Designing a minibinder against a putative bacterial transcriptional regulator

The target is a putative transcriptional regulator from bacteria.

Target sequence: MVRNFPEPEIFTLNCPTQQVLDIIGNKWSVIVLYCLAYGSKRYTQIQRRIEGISQKVLTQTLRNLERNGLIERKTNLQSSVGIEYSLTVLGESLIETLLEIADWSRVNFEEVCTARDLYDENN

Starting minibinder: SDEETSDIIDELIRKAVYVSDQGVDLLEAVGDDKEKRKEIIEEYDPKIKAYLNAADYLDRELYQ

Modelled complex:
């Protein structure tokens, strides 16, 4: 298949695409962003929603996403009690792209598993 | 070391989260009582801010 748009500038070290991939190339970063796409949540709500994430990994993931402007901490108007995390406008703009990965996975994962099983059987 | 500083930042955030969740539970228990809600916020808010401000300060120093 030949693409009908220009080849992206992704093969140069430290290009914008590679830097963004460093931010979201960890599955936990993407899973946390998916979680917050369905509304702001407190830390413990995020942890309970995401099976298998440790407090250490969740905290580091949230810090990295916040540092890169994809999420923010929000409070109610009166205090820091009840701190929630939410997507920023920048984070919202990325979600549509990330949801395409989830949809591709839902549709194609059985074929991926079949291919892997055949590879493992023949090697 | 940077790794030790990052572990301290993580711990401060977890402490802030723990205190914040306790405050939420108390606010839910007292409902719409404005004076009791004010007392809870005045006790818990400074603790949460102290942990978060310390974490944010160390995070800035880590990337300076």

All structures and effects described here are model predictions, untested by experiment.

1. Problem: What does D59->E do in the binder's second helix? Solution: Predicted binding is improved, and this mutant becomes the template, the design that subsequent changes build on. Both acids form a salt bridge with target R63, but the longer glutamate may reach it more comfortably. Elsewhere, binder Y18 gains a hydrogen bond to target Q55.

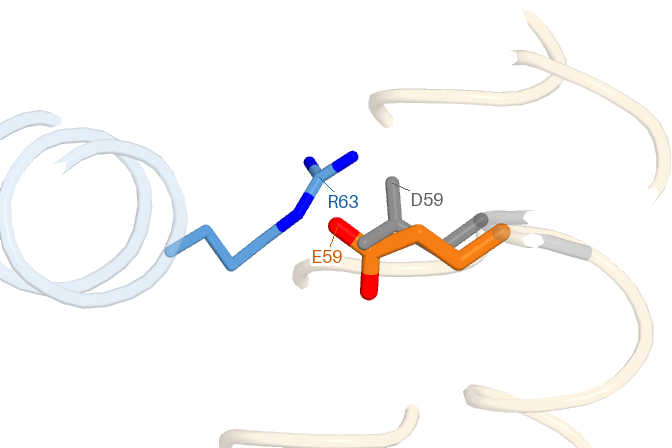
D59->E beside target R63, with the old side chain gray, the new one orange and the target residue blue. Here and below, any dashes link polar atoms that lie close in one sampled model; the description keeps to bonds found in a majority of the models.

2. Problem: How do D10->N and R14->V fare in the first helix? Solution: They improve predicted binding, and both join the template. Binder N10 replaces a salt bridge to target R63 with a hydrogen bond, V14 still rests against target Q55, and binder S6 gains a hydrogen bond to target Q60. Removing an arginine near this positively charged target helix may help, though neither change is tested alone.

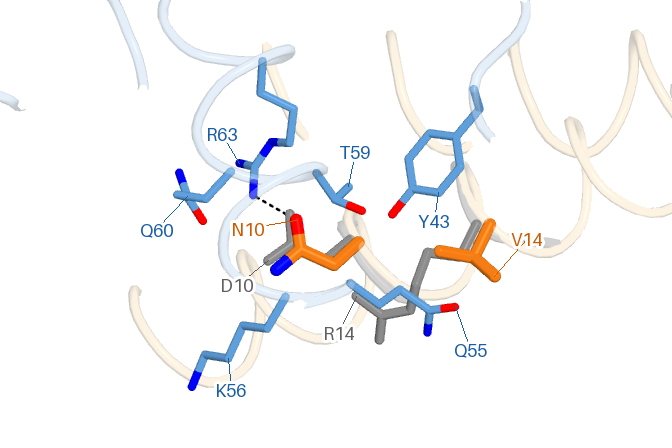
D10->N and R14->V with target Q55, T59, Q60 and R63.

3. Problem: What follows from I13->L with E59->K? Solution: Predicted binding is greatly reduced, so the template stays. Binder I13 nestles against target T59 and R63, whereas leucine only grazes the surface. Binder K59 gives up the salt bridge to target R63 and brings a positive charge near target R73. Looser packing and repulsion probably both contribute.

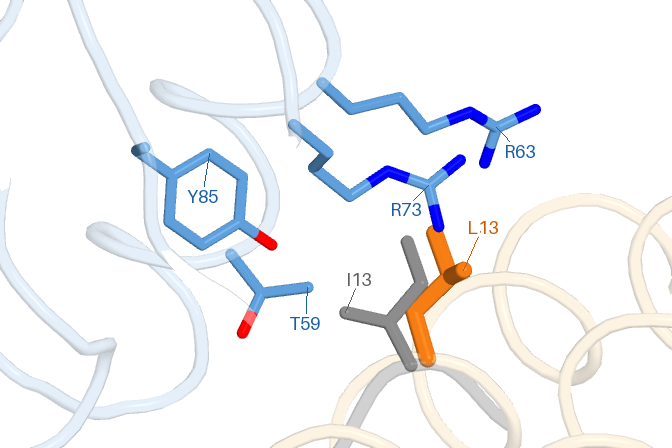
I13->L among target T59, R63, R73 and Y85.

4. Problem: What happens with I48->S in the second helix? Solution: Predicted binding is about unchanged, and the template keeps I48. The isoleucine lies against target S80, V81 and I83, while the small serine only brushes I83. New contacts, from binder L27 and I41 to target L77 and from binder R37 to target S80, may compensate.

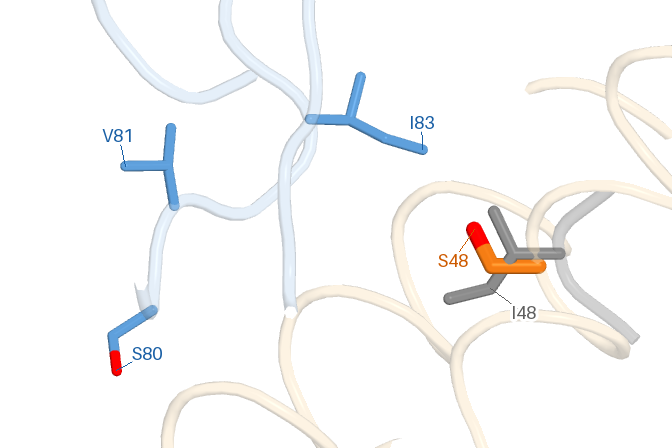
I48->S beside target S80, V81 and I83.

5. Problem: How does the second helix respond to D45->E and Y63->H? Solution: Predicted binding is improved, making this mutant the template. Binder H63 lies against target R67, as the tyrosine does, and adds a hydrogen bond to it. Binder E45 loses the aspartate's hydrogen bonds to target S80, while binder V24 and L27 shift onto that loop residue. Either the new bond or the rearranged packing could explain the gain.

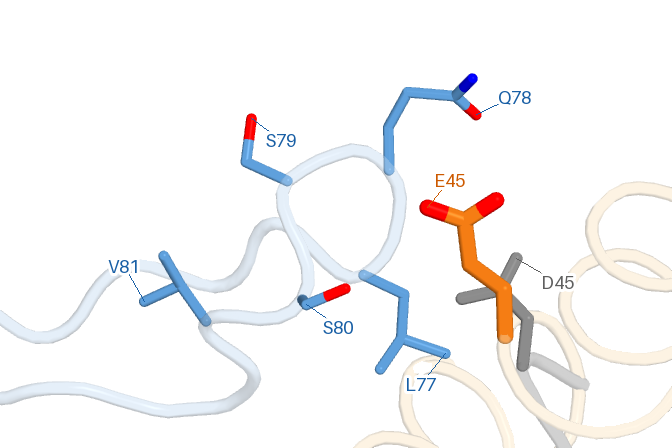
D45->E near target residues L77 through V81.

6. Problem: What about N10->Q together with E59->I? Solution: Predicted binding is sharply reduced. Binder N10 hydrogen-bonds to target Q60 and R63, but the longer glutamine bonds to the backbone of target K56 instead. Binder I59 touches target R63 without pairing with its charge. Both changes thus take a polar partner from that arginine, a likely cause of the drop.

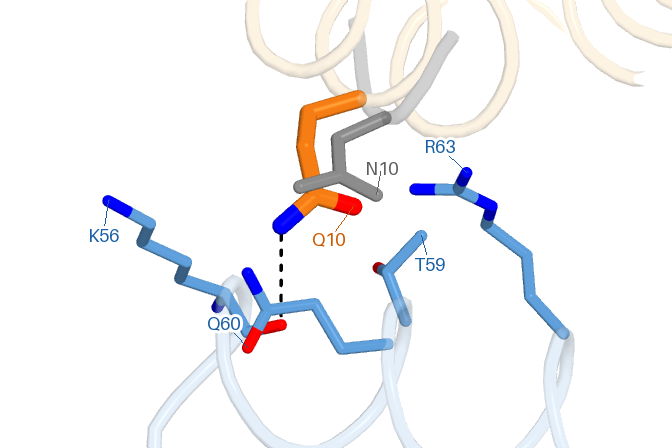
N10->Q with target K56, T59, Q60 and R63.

7. Problem: What do N10->W and D21->K do in the first helix? Solution: They greatly reduce predicted binding. Tryptophan leans on target K56 and T59 but lacks the asparagine's hydrogen bonds. Binder K21 loses the salt bridge to target R42 and finds no lasting partner. This mutant cannot separate the two costs.

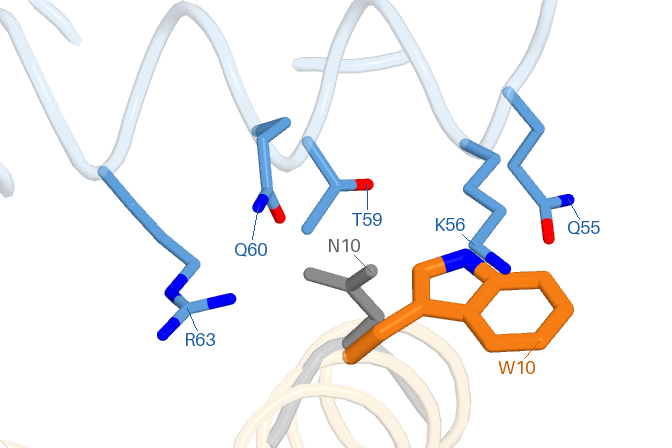
N10->W with target K56, T59, Q60 and R63.

8. Problem: How does I9->Q play out in the first helix? Solution: Predicted binding is reduced. Glutamine still lies against target R63 and even adds a hydrogen bond, but binder S6 loses its bond to target Q60. A hydrophobic side chain may better suit the arginine's carbon stem.

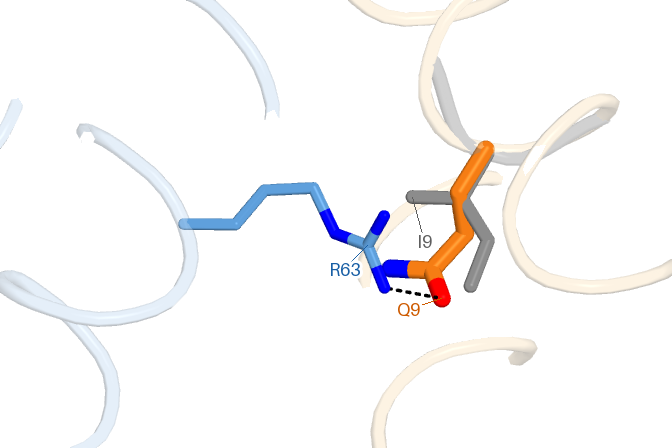
I9->Q beside target R63.

9. Problem: What is the effect of E61->K near the binder's C-terminus? Solution: Predicted binding is essentially unchanged, and the template retains E61. Neither side chain engages the target consistently, which probably explains why reversing the charge is tolerated.

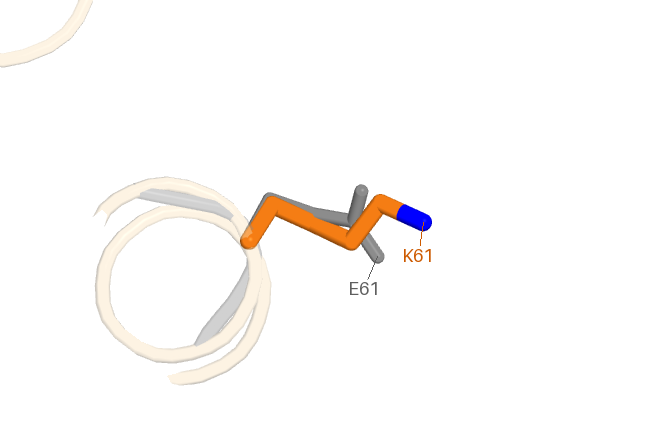
E61->K, with no target residue near enough to draw.

10. Problem: What comes of pairing N10->L with I13->T? Solution: This mutant has reduced predicted binding. Leucine contacts target Q55, K56 and T59, but its side chain cannot hydrogen-bond, and binder S6 also loses its bonds to target Q60 and R63. Threonine adds a bond to target R63, apparently too little to make up the difference.

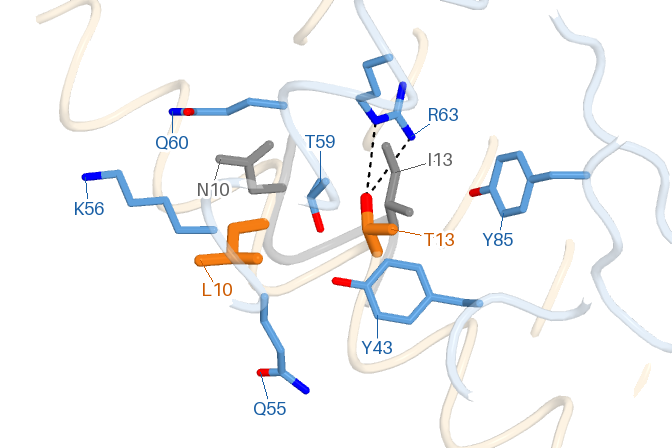
N10->L and I13->T facing target Q55, K56, T59, Q60 and R63.

11. Problem: How do D56->E and H63->E fare in the second helix? Solution: Predicted binding is reduced. Binder E56 preserves the salt bridge to R73 on a target strand, whereas binder E63 loses hold of target R67. That makes the histidine's removal the likelier cause, although packing around target S80 also shifts.

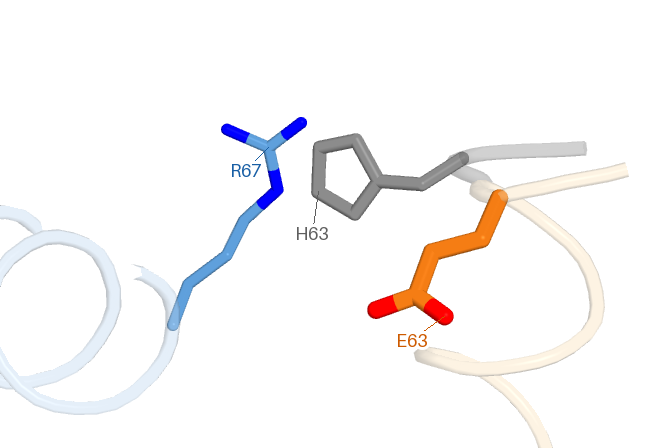
H63->E near target R67.

12. Problem: What does D21->N do on its own? Solution: It leaves predicted binding about unchanged, so D21 stays in the template. The salt bridge to target R42 disappears, and asparagine only skims target T44. The bridge seems dispensable, suggesting that mutant 7 suffers more from its tryptophan or its added positive charge.

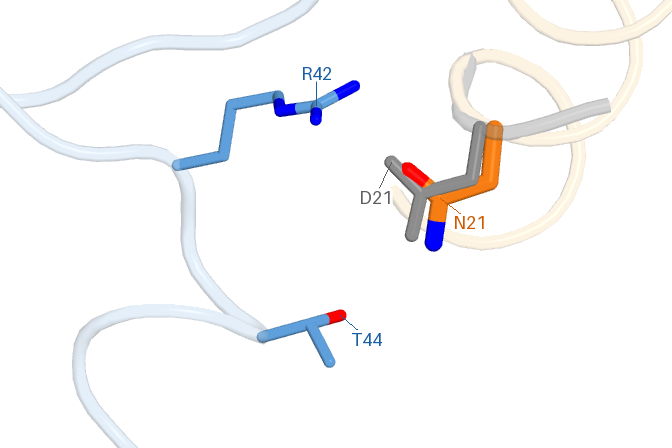
D21->N beside target R42 and T44.

13. Problem: What happens with I9->G? Solution: Predicted binding is strongly reduced. With no side chain, glycine hardly meets target R63, which also loses a hydrogen bond from binder S6 and its contact with binder I13. The isoleucine may hold the arginine in place for its neighbors, and glycine may also destabilize the helix.

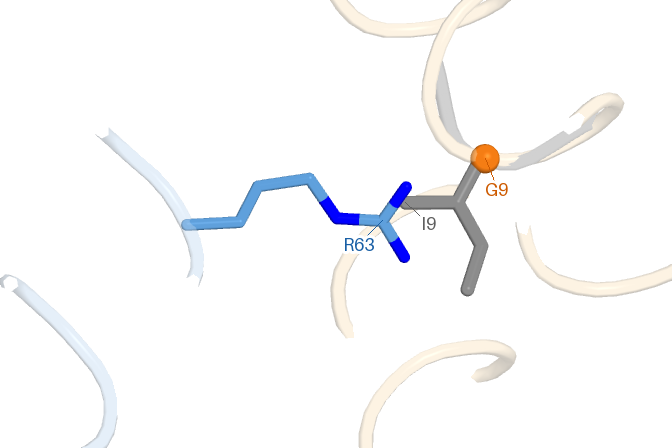
I9->G beside target R63.

14. Problem: What results from L27->I with H63->E? Solution: The pair reduces predicted binding. Binder I27 keeps contact with target S80 but trades target L77 for V81, and binder R37 loses its hydrogen bonds to target Q78 and S80. This time binder E63 forms a salt bridge with target R67, so charge pairing there apparently does not offset the lost histidine and altered loop contacts.

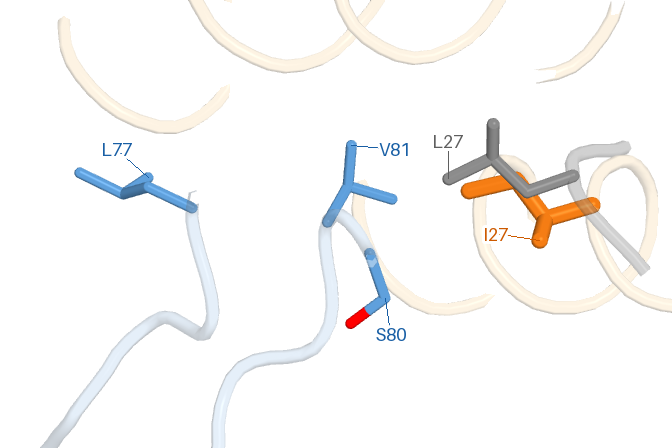
L27->I with target L77, S80 and V81.

15. Problem: How does the first helix take N10->D and V14->F? Solution: Predicted binding is greatly reduced. Aspartate restores the starting salt bridge to target R63, but target Q60 loses its hydrogen bonds from binder positions 6 and 10. Phenylalanine reaches target Y43 as well as Q55. The lost bonds may outweigh that extra packing, or the ring may fit poorly.

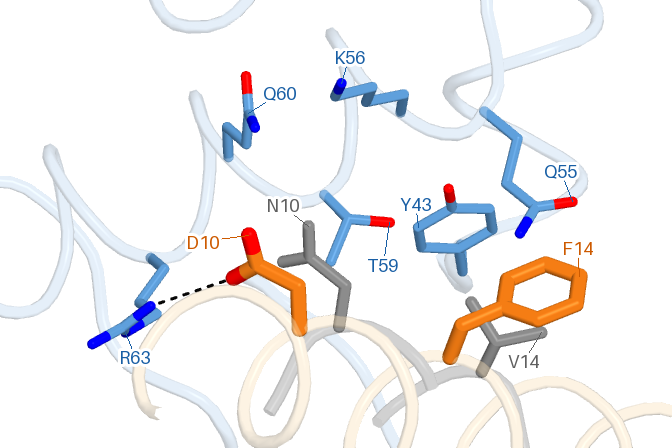
N10->D and V14->F with target Y43, Q55, Q60 and R63.

16. Problem: What do S6->M and D7->S do near the binder's N-terminus? Solution: Predicted binding is steeply reduced. Binder S6 hydrogen-bonds to target Q60 and R63, while methionine merely grazes the arginine. Binder D7 has only a glancing contact with target K56 to lose, so replacing S6 probably matters more.

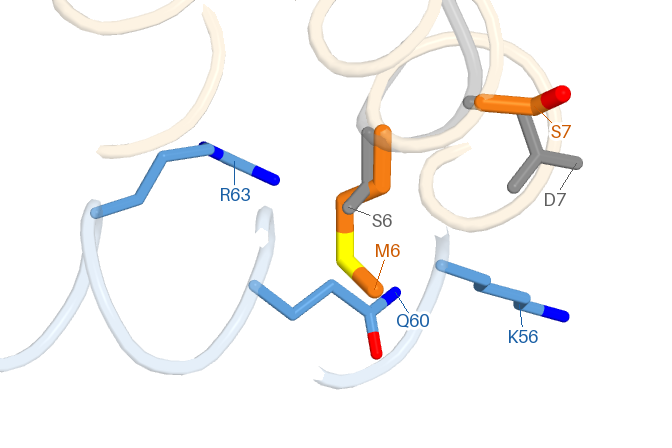
S6->M and D7->S near target K56, Q60 and R63.

17. Problem: What is the effect of N10->F alone? Solution: It reduces predicted binding. The ring lies across target Q55, K56 and T59 but cannot supply the hydrogen bonds to target Q60 and R63. As a single change, this is the clearest sign that asparagine's polar contacts are worth more here than hydrophobic bulk.

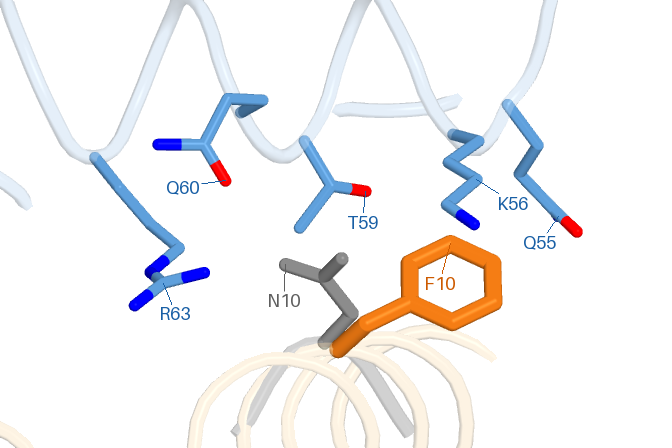
N10->F with target Q55, K56, T59, Q60 and R63.

The best design is mutant 5, which carries D10->N, R14->V, D45->E, D59->E and Y63->H. Its predicted binding is greatly improved over the start, and its interface is modelled with confidence.

Final sequence: SDEETSDIINELIVKAVYVSDQGVDLLEAVGDDKEKRKEIIEEYEPKIKAYLNAADYLERELHQ

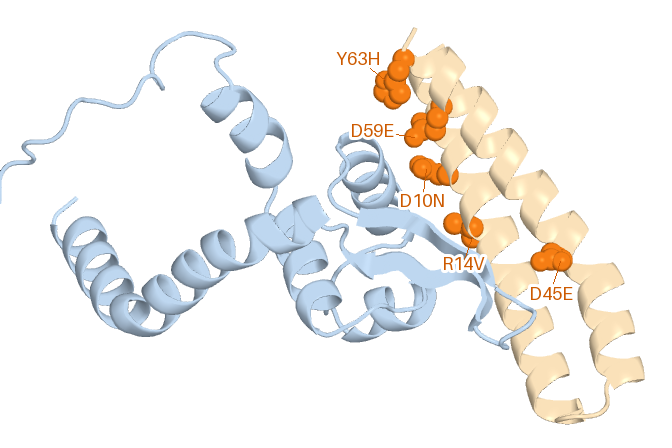
The final complex, with the target pale blue, the binder pale orange and side chains that differ from the start as orange spheres.

Above all, the predictions favor a binder that surrounds target R63 and its helix neighbors T59 and Q60. That means compact hydrogen-bonding side chains at binder positions 6 and 10 (serine and asparagine), isoleucines at 9 and 13 for packing, and glutamate at 59 to pair with the arginine's charge. Binder V14 against target Q55 and binder H63 against target R67 also appear favorable, though neither is tested alone. An acid at binder position 56 pairs with target R73.

There is more freedom at binder positions 21, 48 and 61, where asparagine, serine and lysine respectively leave predicted binding about unchanged. The predictions argue against glycine or glutamine at 9 and phenylalanine at 10. From paired changes, they also disfavor the other replacements tried at 10, methionine at 6, leucine or threonine at 13, losing the acid at 59, and glutamate at 63.